# Fitting a minibinder to an arginine-rich site on a flavodoxin-like protein

The site on this target, a flavodoxin-like domain-containing protein from the Asgard group, posed a mixed chemical problem. Arginines lay among leucines and a tryptophan along one helix, and nearby loops offered another tryptophan and several polar groups. A binder had to accommodate positive charge and nonpolar surface side by side. All structures and outcomes here were computed rather than measured, so they are a model's predictions of binding.

Target sequence: MNYLVVYYSRTGNNRTIAESIASQLSADIDEIIDKKGRQGRLNWLRAGRDSRAGNLTEIEYQKNPQDYDTIIIGAPIWAWSPIPPLRTYLKEVDLKGKRVAFFICSQSDAYINMFQTLAEMTPDSEHIGNFGIQEKRFKNEDYSADLEAFIDKIR

Starting minibinder, 67 residues: QSIMEKLLDFMFKNEPDLREFLSGDDEINAEVVVANFAEEQDVEPTPEEVEKGLELARKFRAFLKSQ

In silico complex, binder last:
Amino acid sequence: MNYLVVYYSRTGNNRTIAESIASQLSADIDEIIDKKGRQGRLNWLRAGRDSRAGNLTEIEYQKNPQDYDTIIIGAPIWAWSPIPPLRTYLKEVDLKGKRVAFFICSQSDAYINMFQTLAEMTPDSEHIGNFGIQEKRFKNEDYSADLEAFIDKIR
Amino acid sequence: QSIMEKLLDFMFKNEPDLREFLSGDDEINAEVVVANFAEEQDVEPTPEEVEKGLELARKFRAFLKSQ
Repeated sequence: MNYLVVYYSRTGNNRTIAESIASQLSADIDEIIDKKGRQGRLNWLRAGRDSRAGNLTEIEYQKNPQDYDTIIIGAPIWAWSPIPPLRTYLKEVDLKGKRVAFFICSQSDAYINMFQTLAEMTPDSEHIGNFGIQEKRFKNEDYSADLEAFIDKIR
Repeated sequence: QSIMEKLLDFMFKNEPDLREFLSGDDEINAEVVVANFAEEQDVEPTPEEVEKGLELARKFRAFLKSQ
């Protein structure tokens, strides 16, 4: 098995989780860069609007998922919706026949319903596991056992 | 303080940005205000609380337009 961890992170939480997964799997890692600015209250409201409306954005990334057997994809959610950089990534790359897992660190537990939506956005992939955590638990609890269980499941 | 009273405080605290963001009649923008508030409060509102929050956001939009 060769592994690719792909993530988007605005505040660093999903980056930290991505780096831990990549270290434990000896995986390559790639960051989705959103070219649109997301700073300030008004832009944050507009980011939520873009997520809720299903809008795409301009992105950059470096790795080709076709070179890997297993793709682990992580992002936050905004306004109870998949974020534009993730939507754009999933439309641009070909994950047909790949083993795919998702992870979400978000400010609420809305991630529980989001994994089904992400699976529906990747219908030709084998969905092998999900890891979700609220930001308050991420910051305040030792989540390492839960993350290791997820990694063991997807190994 | 009730979750609806906190939402009202959130909307008044952020009034300049919400005046621009809610300037149209787009229902999505009202949903985003409620979602943004819920995320800031780190809570998952019930469907009833979401619906009441939407009603409050629509009323706040109408209030802003009347000024």

In the starting model, the binder's first helix lay against target R41, L42, L45, R46 and R49. Its second helix ran from target R49 and R52 toward A79, W80 and Q107, and the following loop and third helix met target W80. Each trial was compared with the reference, the best design up to that point, beginning with the starting sequence. Mutated positions always belong to the binder.

## 1. Positions 26 and 43

D to N at position 26, together with V to M at position 43, ranked worse than the reference. In the binder's first loop, D26 had formed a salt bridge with target R49, whereas neutral N26 held no lasting contact. Binder F21 also lost its packing against target R46. Loop position 43 had no stable contact in either form, making the missing charge the likelier cause, though the mutations were not separated.

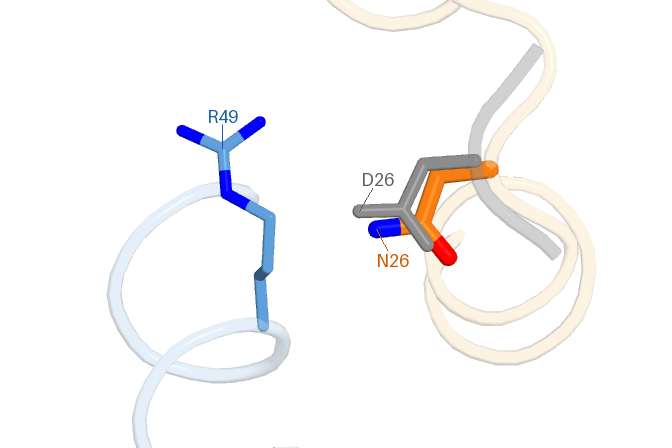
D to N at position 26, with the old side chain in gray, the new one in orange and target R49 in blue. Here and below, any dashes link polar atoms that lie close in one sampled model; the text counts only contacts that most of the models share.

## 2. Position 26

D to Y at position 26 was expected to reduce affinity sharply. A bulky, uncharged ring replaced the carboxylate that had paired with target R49, and the variant could not be placed reliably on the target. Either the lost charge or the added size could have been responsible.

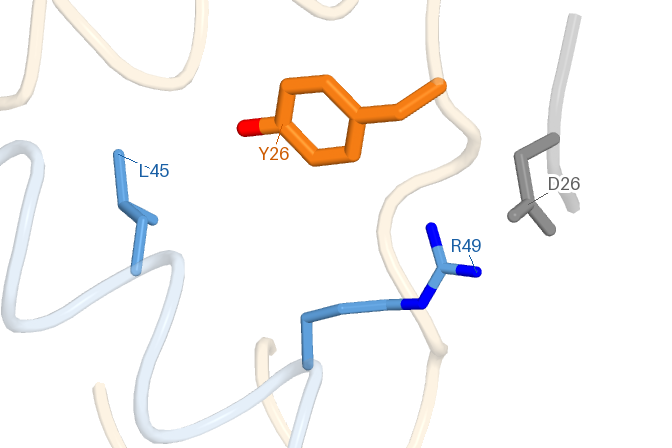
D to Y at position 26, overlaid on the reference pose, with target L45 and R49.

## 3. Position 26

With D to Q at position 26, the design ranked far worse, and no dependable binding geometry emerged. Glutamine can form hydrogen bonds but cannot reproduce the salt bridge to target R49. Asparagine, tyrosine and glutamine differ in size and share a lack of charge, which suggested that the acid itself mattered.

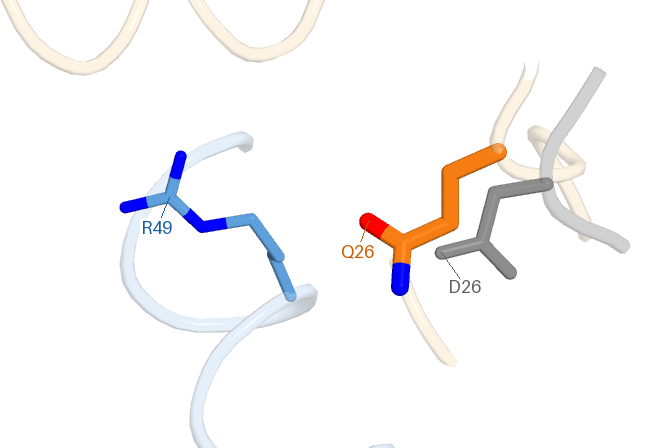
D to Q at position 26, beside target R49.

## 4. Position 39

E to D at position 39 was predicted to diminish binding greatly. From the second helix, binder E39 had hydrogen-bonded to the backbone of target A79 and rested against target Q107. The variant's placement was uncertain. Aspartate keeps the charge but is a methylene shorter and less favorable in a helix, so reach or helix stability may have suffered.

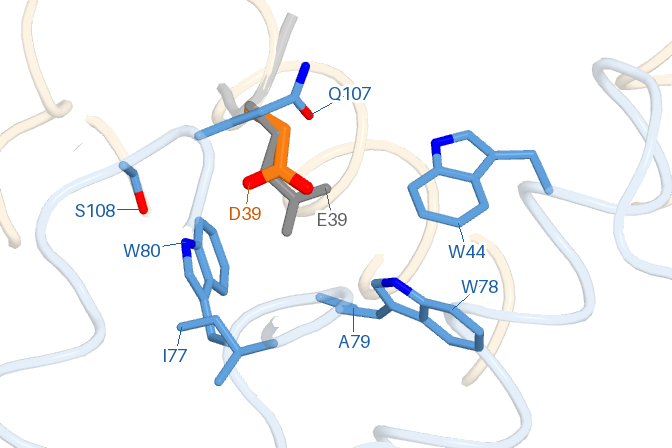
E to D at position 39, overlaid on the reference pose, with target W44, I77, W78, A79, W80, Q107 and S108.

## 5. Position 45

P to S at position 45 left the ranking about the same. The binder's loop proline had leaned on target W80, while serine made no persistent contact. That packing appeared dispensable, and the reference was kept.

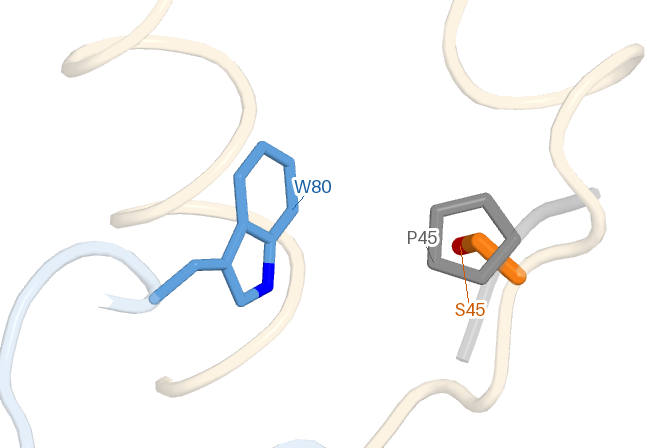
P to S at position 45, near target W80.

## 6. Position 38

A to E at position 38 was expected to reduce affinity. On the second helix, binder A38 had only grazed target W80, whereas glutamate packed against it and formed a hydrogen bond. These added contacts did not explain the decline. One possibility was that drawing a carboxylate partly out of water cost more than the bond returned.

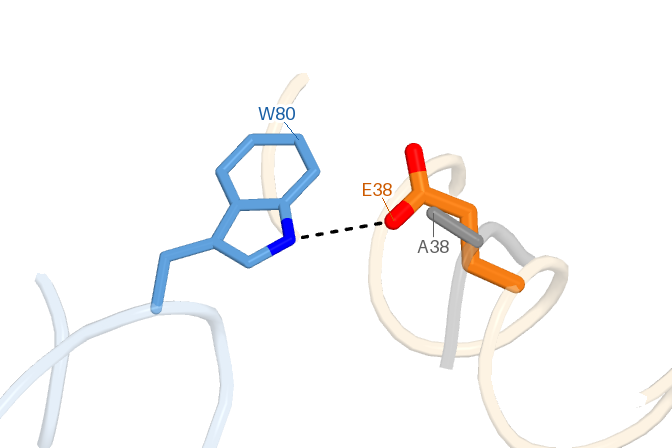
A to E at position 38, with target W80.

## 7. Positions 28 and 39

Combining I to K at position 28 with E to Q at position 39 gave a design that ranked worse. Binder I28, early in the second helix, had packed against target R49, R52 and A53, and lysine kept none of this. Binder Q39 hydrogen-bonded to the backbone of target I77, A79 and W80 and lay against W80. Elsewhere, binder N36 gained packing with target W44, while binder V32 lost target L45. A positive charge among arginines was a plausible liability, but its effect was not isolated.

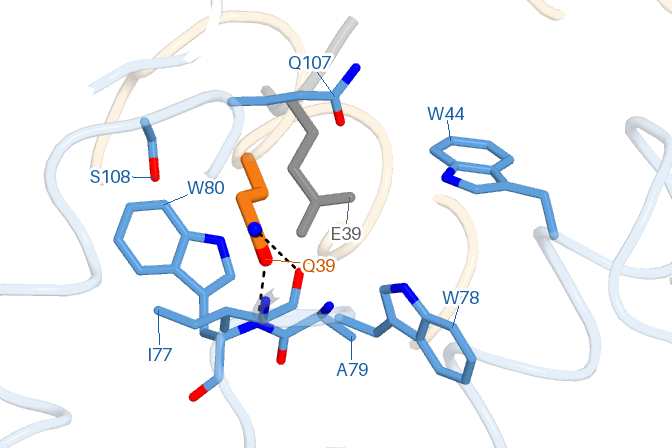
E to Q at position 39, among target W44, I77, W78, A79, W80, Q107 and S108.

## 8. Position 50

V to A at position 50 ranked far worse. Binder V50 had reached from the third helix to target W80, and the alanine variant yielded no trustworthy complex. Trimming the branched side chain may have removed useful cover for the tryptophan or loosened the binder's own helical packing.

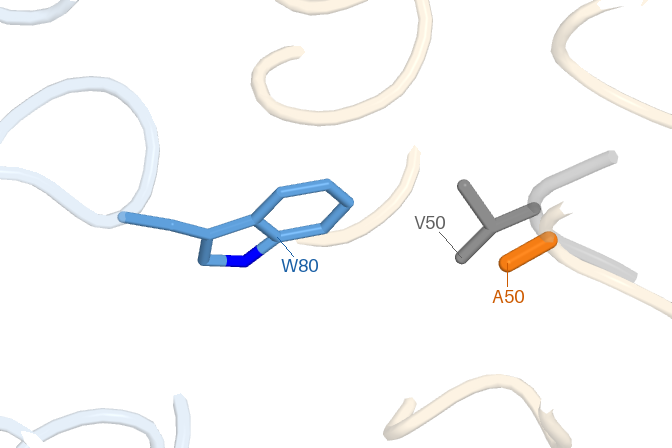
V to A at position 50, beside target W80.

## 9. Position 32

V to G at position 32 was predicted to diminish binding severely. In the middle of the second helix, binder V32 had fitted against target L45, G48 and R49. The variant's contacts could not be assigned with confidence. Glycine probably left a gap opposite target G48, which has no side chain to fill it, and may also have destabilized the binder's helix.

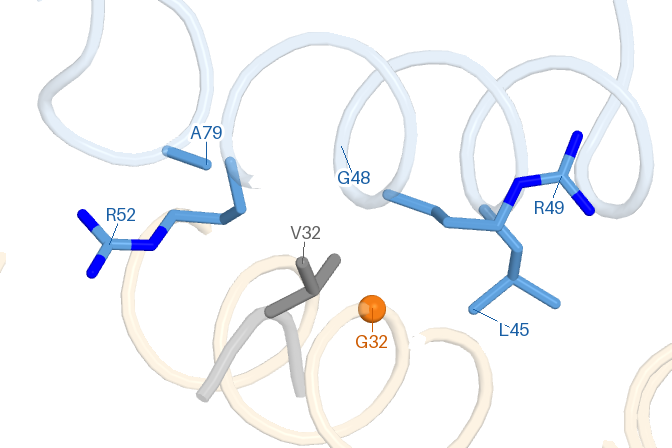
V to G at position 32, with target L45, G48, R49, R52 and A79.

## 10. Positions 38 and 39

A to E at position 38 and E to Y at position 39 together ranked far worse. No reliable arrangement showed what became of binder A38's light touch on target W80 or binder E39's bond to the target A79 backbone. The drop exceeded that for E38 alone in trial 6, suggesting that tyrosine added a penalty and that an acid one position earlier could not stand in for E39.

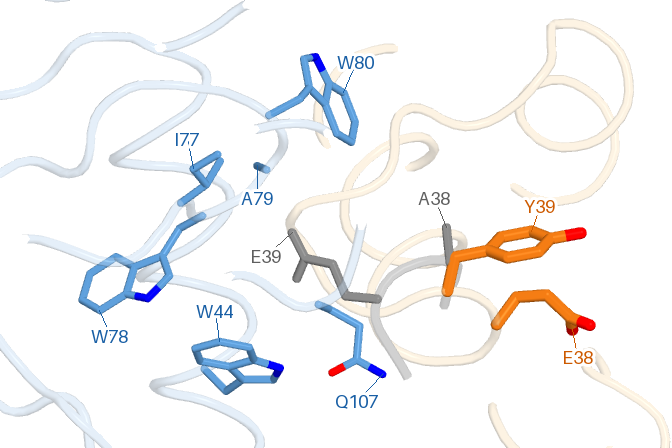
A to E at position 38 and E to Y at position 39, with target W44, I77, W78, A79, W80 and Q107.

## 11. Position 44

After E to D at position 44, predicted affinity was essentially unchanged. Binder E44 had sat in a loop close to target D109, another acid, and aspartate did the same. Shortening the side chain presumably left any repulsion in place. The mutation was not carried forward.

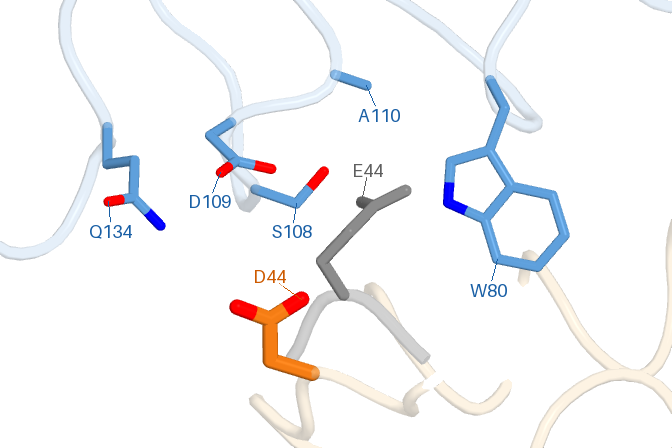
E to D at position 44, with target W80, S108, D109, A110 and Q134.

## 12. Position 38

A to S at position 38 was expected to reduce affinity greatly. The model did not settle on a credible complex, and alanine's marginal contact with target W80 hardly accounted for so large a loss. Serine and glutamate are both more polar and less helix-favoring than alanine, which might explain why neither suited this position.

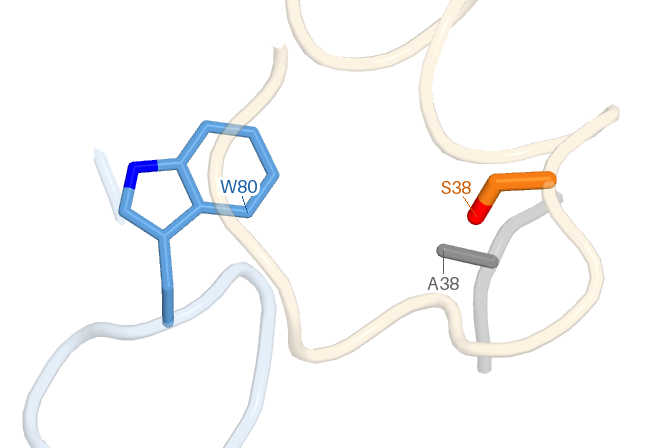
A to S at position 38, near target W80.

## 13. Positions 29 and 35

N to D at position 29, paired with A to M at position 35, ranked about level with the reference and was not kept. Both lay in the second helix. Position 29 exchanged a hydrogen bond with target R49 for a salt bridge. Binder A35 had packed against target A79 and W80, whereas M35 retained W80 and bonded to it through the backbone.

Binder F10 and N36 gained contact with target W44, but binder F21 lost target L42, and binder V32 and N36 lost target L45. These gains and losses may have offset each other.

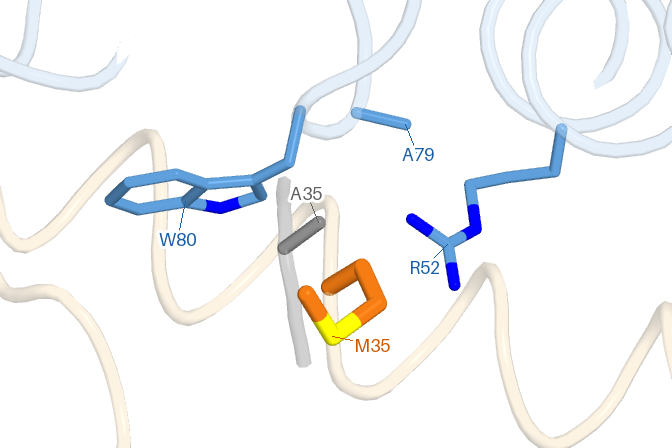
A to M at position 35, with target R52, A79 and W80.

## 14. Position 28

I to E at position 28 ranked far worse. Isoleucine had lain against target R49, R52 and A53, and the glutamate variant had no well-defined placement despite a charge complementary to the arginines. Together with the lysine in trial 7, this suggested a need for nonpolar packing, which the hydrocarbon stems of arginines can accept.

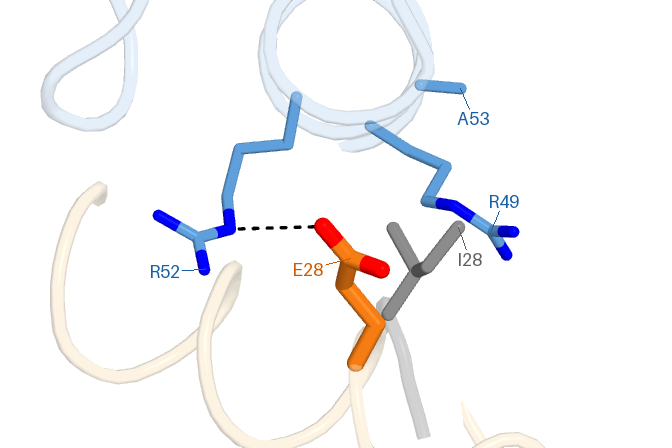
I to E at position 28, with target R49, R52 and A53.

## 15. Positions 21 and 33

F to M at position 21 plus V to M at position 33 was predicted to diminish binding steeply. Binder F21 had spread from the first helix across target L42, L45, R46 and R49, while binder V33, in the second, just brushed target L45. The new geometry was too uncertain to interpret. Losing the broad aromatic face was a reasonable explanation, although crowding by M33 could not be excluded.

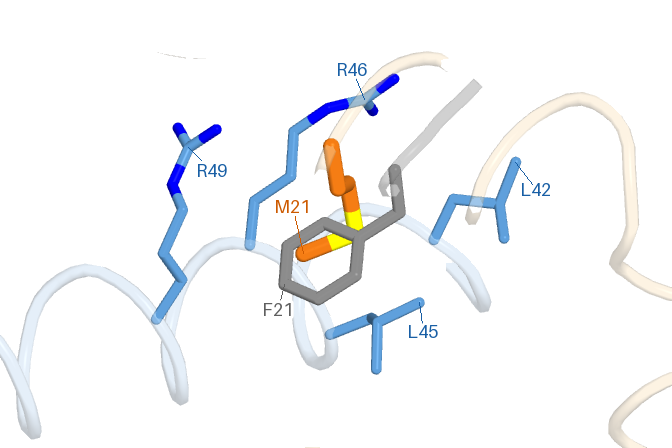
F to M at position 21, with target L42, L45, R46 and R49.

## 16. Position 14

N to M at position 14 was expected to enhance affinity, and this variant became the reference. In the first helix, binder N14 had touched and hydrogen-bonded to target R41. Methionine gave up the bond but extended the packing to target W44 and L45, so a flexible nonpolar chain seemed better matched to this patch.

Binder D17 gained a salt bridge to target R41 as binder E40 lost its own. Binder F10 met target W44, and binder N36 traded packing with target L45 for a hydrogen bond to the W44 backbone. Binder F21 lost contact with target L42.

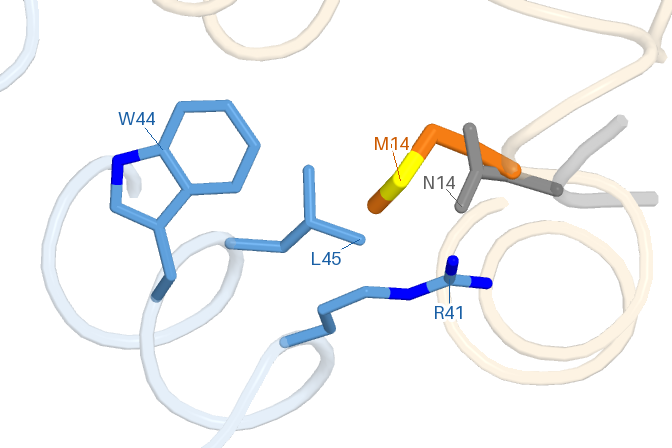
N to M at position 14, with target R41, W44 and L45.

## 17. Position 44

E to N at position 44 ranked better and was carried forward with M14. Where the binder's glutamate had placed negative charge near target D109, asparagine formed a hydrogen bond to it. Binder V50 also regained the packing against target W80 seen at the start. Since aspartate, of similar size, had made little difference in trial 11, the benefit probably came from replacing an acid with a neutral hydrogen-bond donor.

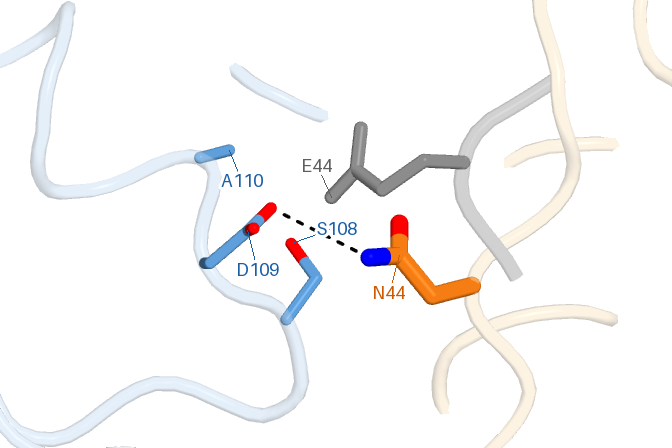
E to N at position 44, with target S108, D109 and A110.

## 18. Positions 10 and 54

F to W at position 10 and L to I at position 54 were jointly predicted to boost binding, and both entered the reference. Binder F10, in the first helix, had packed against target W44, whereas W10 only skimmed target L45. Position 54, in the third helix, held no regular target contact before or after.

Binder E20, F21 and N36 gained packing with target L42, R46 and L45, respectively. Binder M14 and N36 lost packing with target W44, as did binder V32 with target L45. These shifts gave no clear explanation, and neither mutation could be credited alone.

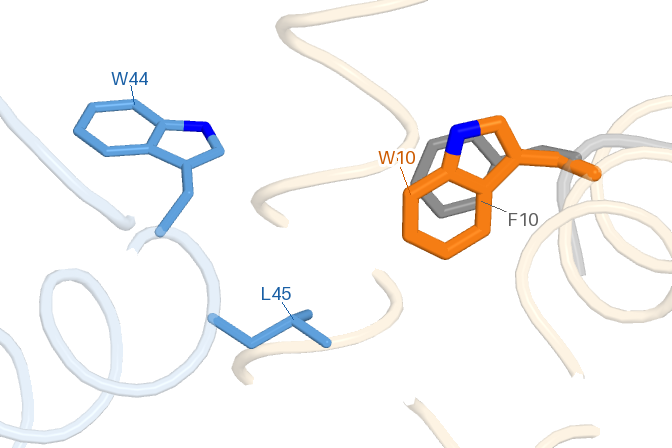
F to W at position 10, with target W44 and L45.

## 19. Position 36

N to H at position 36 ranked worse and was set aside. In the second helix, histidine kept asparagine's hydrogen bond to the target W44 backbone and its packing with target L45, while adding packing against target W44 and G48. Binder W10 and E40 also met target W44, and E40 replaced binder D17 in the salt bridge to target R41. However, binder D42 and V43 lost their hydrogen bonds to target Q107. The larger ring may have shifted the binder at that loop's expense.

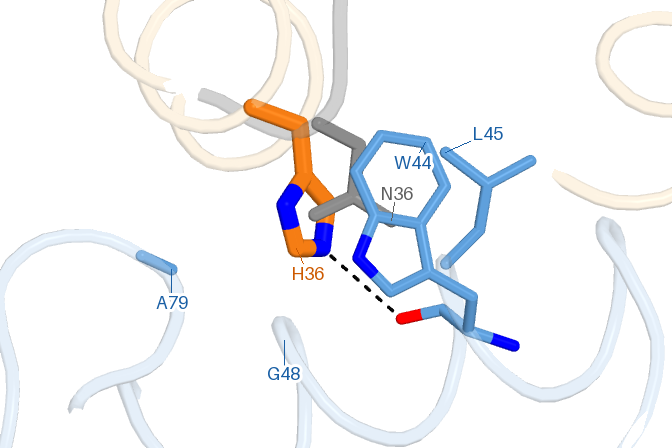
N to H at position 36, with target W44, L45, G48 and A79.

## The overall best design

The design from trial 18 ranked best, and far better than the start. It carried F to W at position 10, N to M at position 14, E to N at position 44 and L to I at position 54. In its confidently modelled interface, binder N44 hydrogen-bonded to target Q107 rather than D109, alongside binder D42 and V43.

Final sequence: QSIMEKLLDWMFKMEPDLREFLSGDDEINAEVVVANFAEEQDVNPTPEEVEKGIELARKFRAFLKSQ

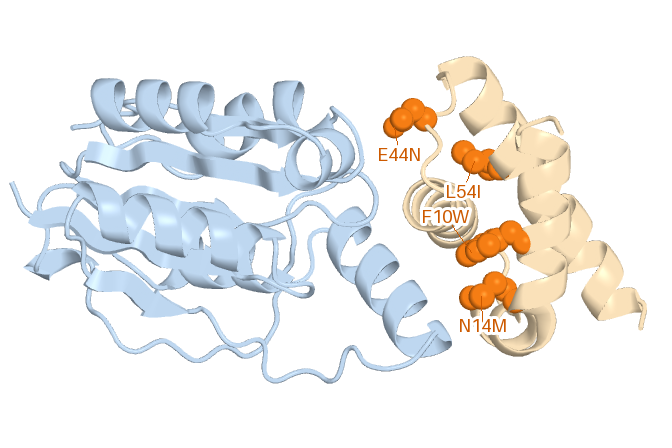
The whole final complex, with the target in pale blue, the binder in pale orange and the side chains that differ from the start as orange spheres.

## What this target wants from a binder

Along the target's arginine-rich helix, the predictions favored nonpolar packing bordered by acids. That meant methionine at binder position 14 against target R41, branched I28 and V32 against the stretch from target G48 to R52, and probably aromatic F21 over target L45, R46 and R49. Binder D26, paired with target R49, was the best-supported acid. Binder D17, E20, E31 and D42 bridged to target R41, R46, R52 and K136, respectively, but were never varied.

At the target's loops, the predictions favored binder A38 and V50 near target W80, full-length glutamate at position 39, and a neutral amide at position 44. Asparagine was preferred to histidine at position 36, while binder W10 and I54 were supported only as a pair.

The changes to avoid, by these predictions, were neutralizing position 26, charging position 28, shrinking positions 32, 39 or 50, and making position 38 polar. Extra contacts alone were a poor guide, since binder E38 and H36 each touched more of the target and still ranked worse.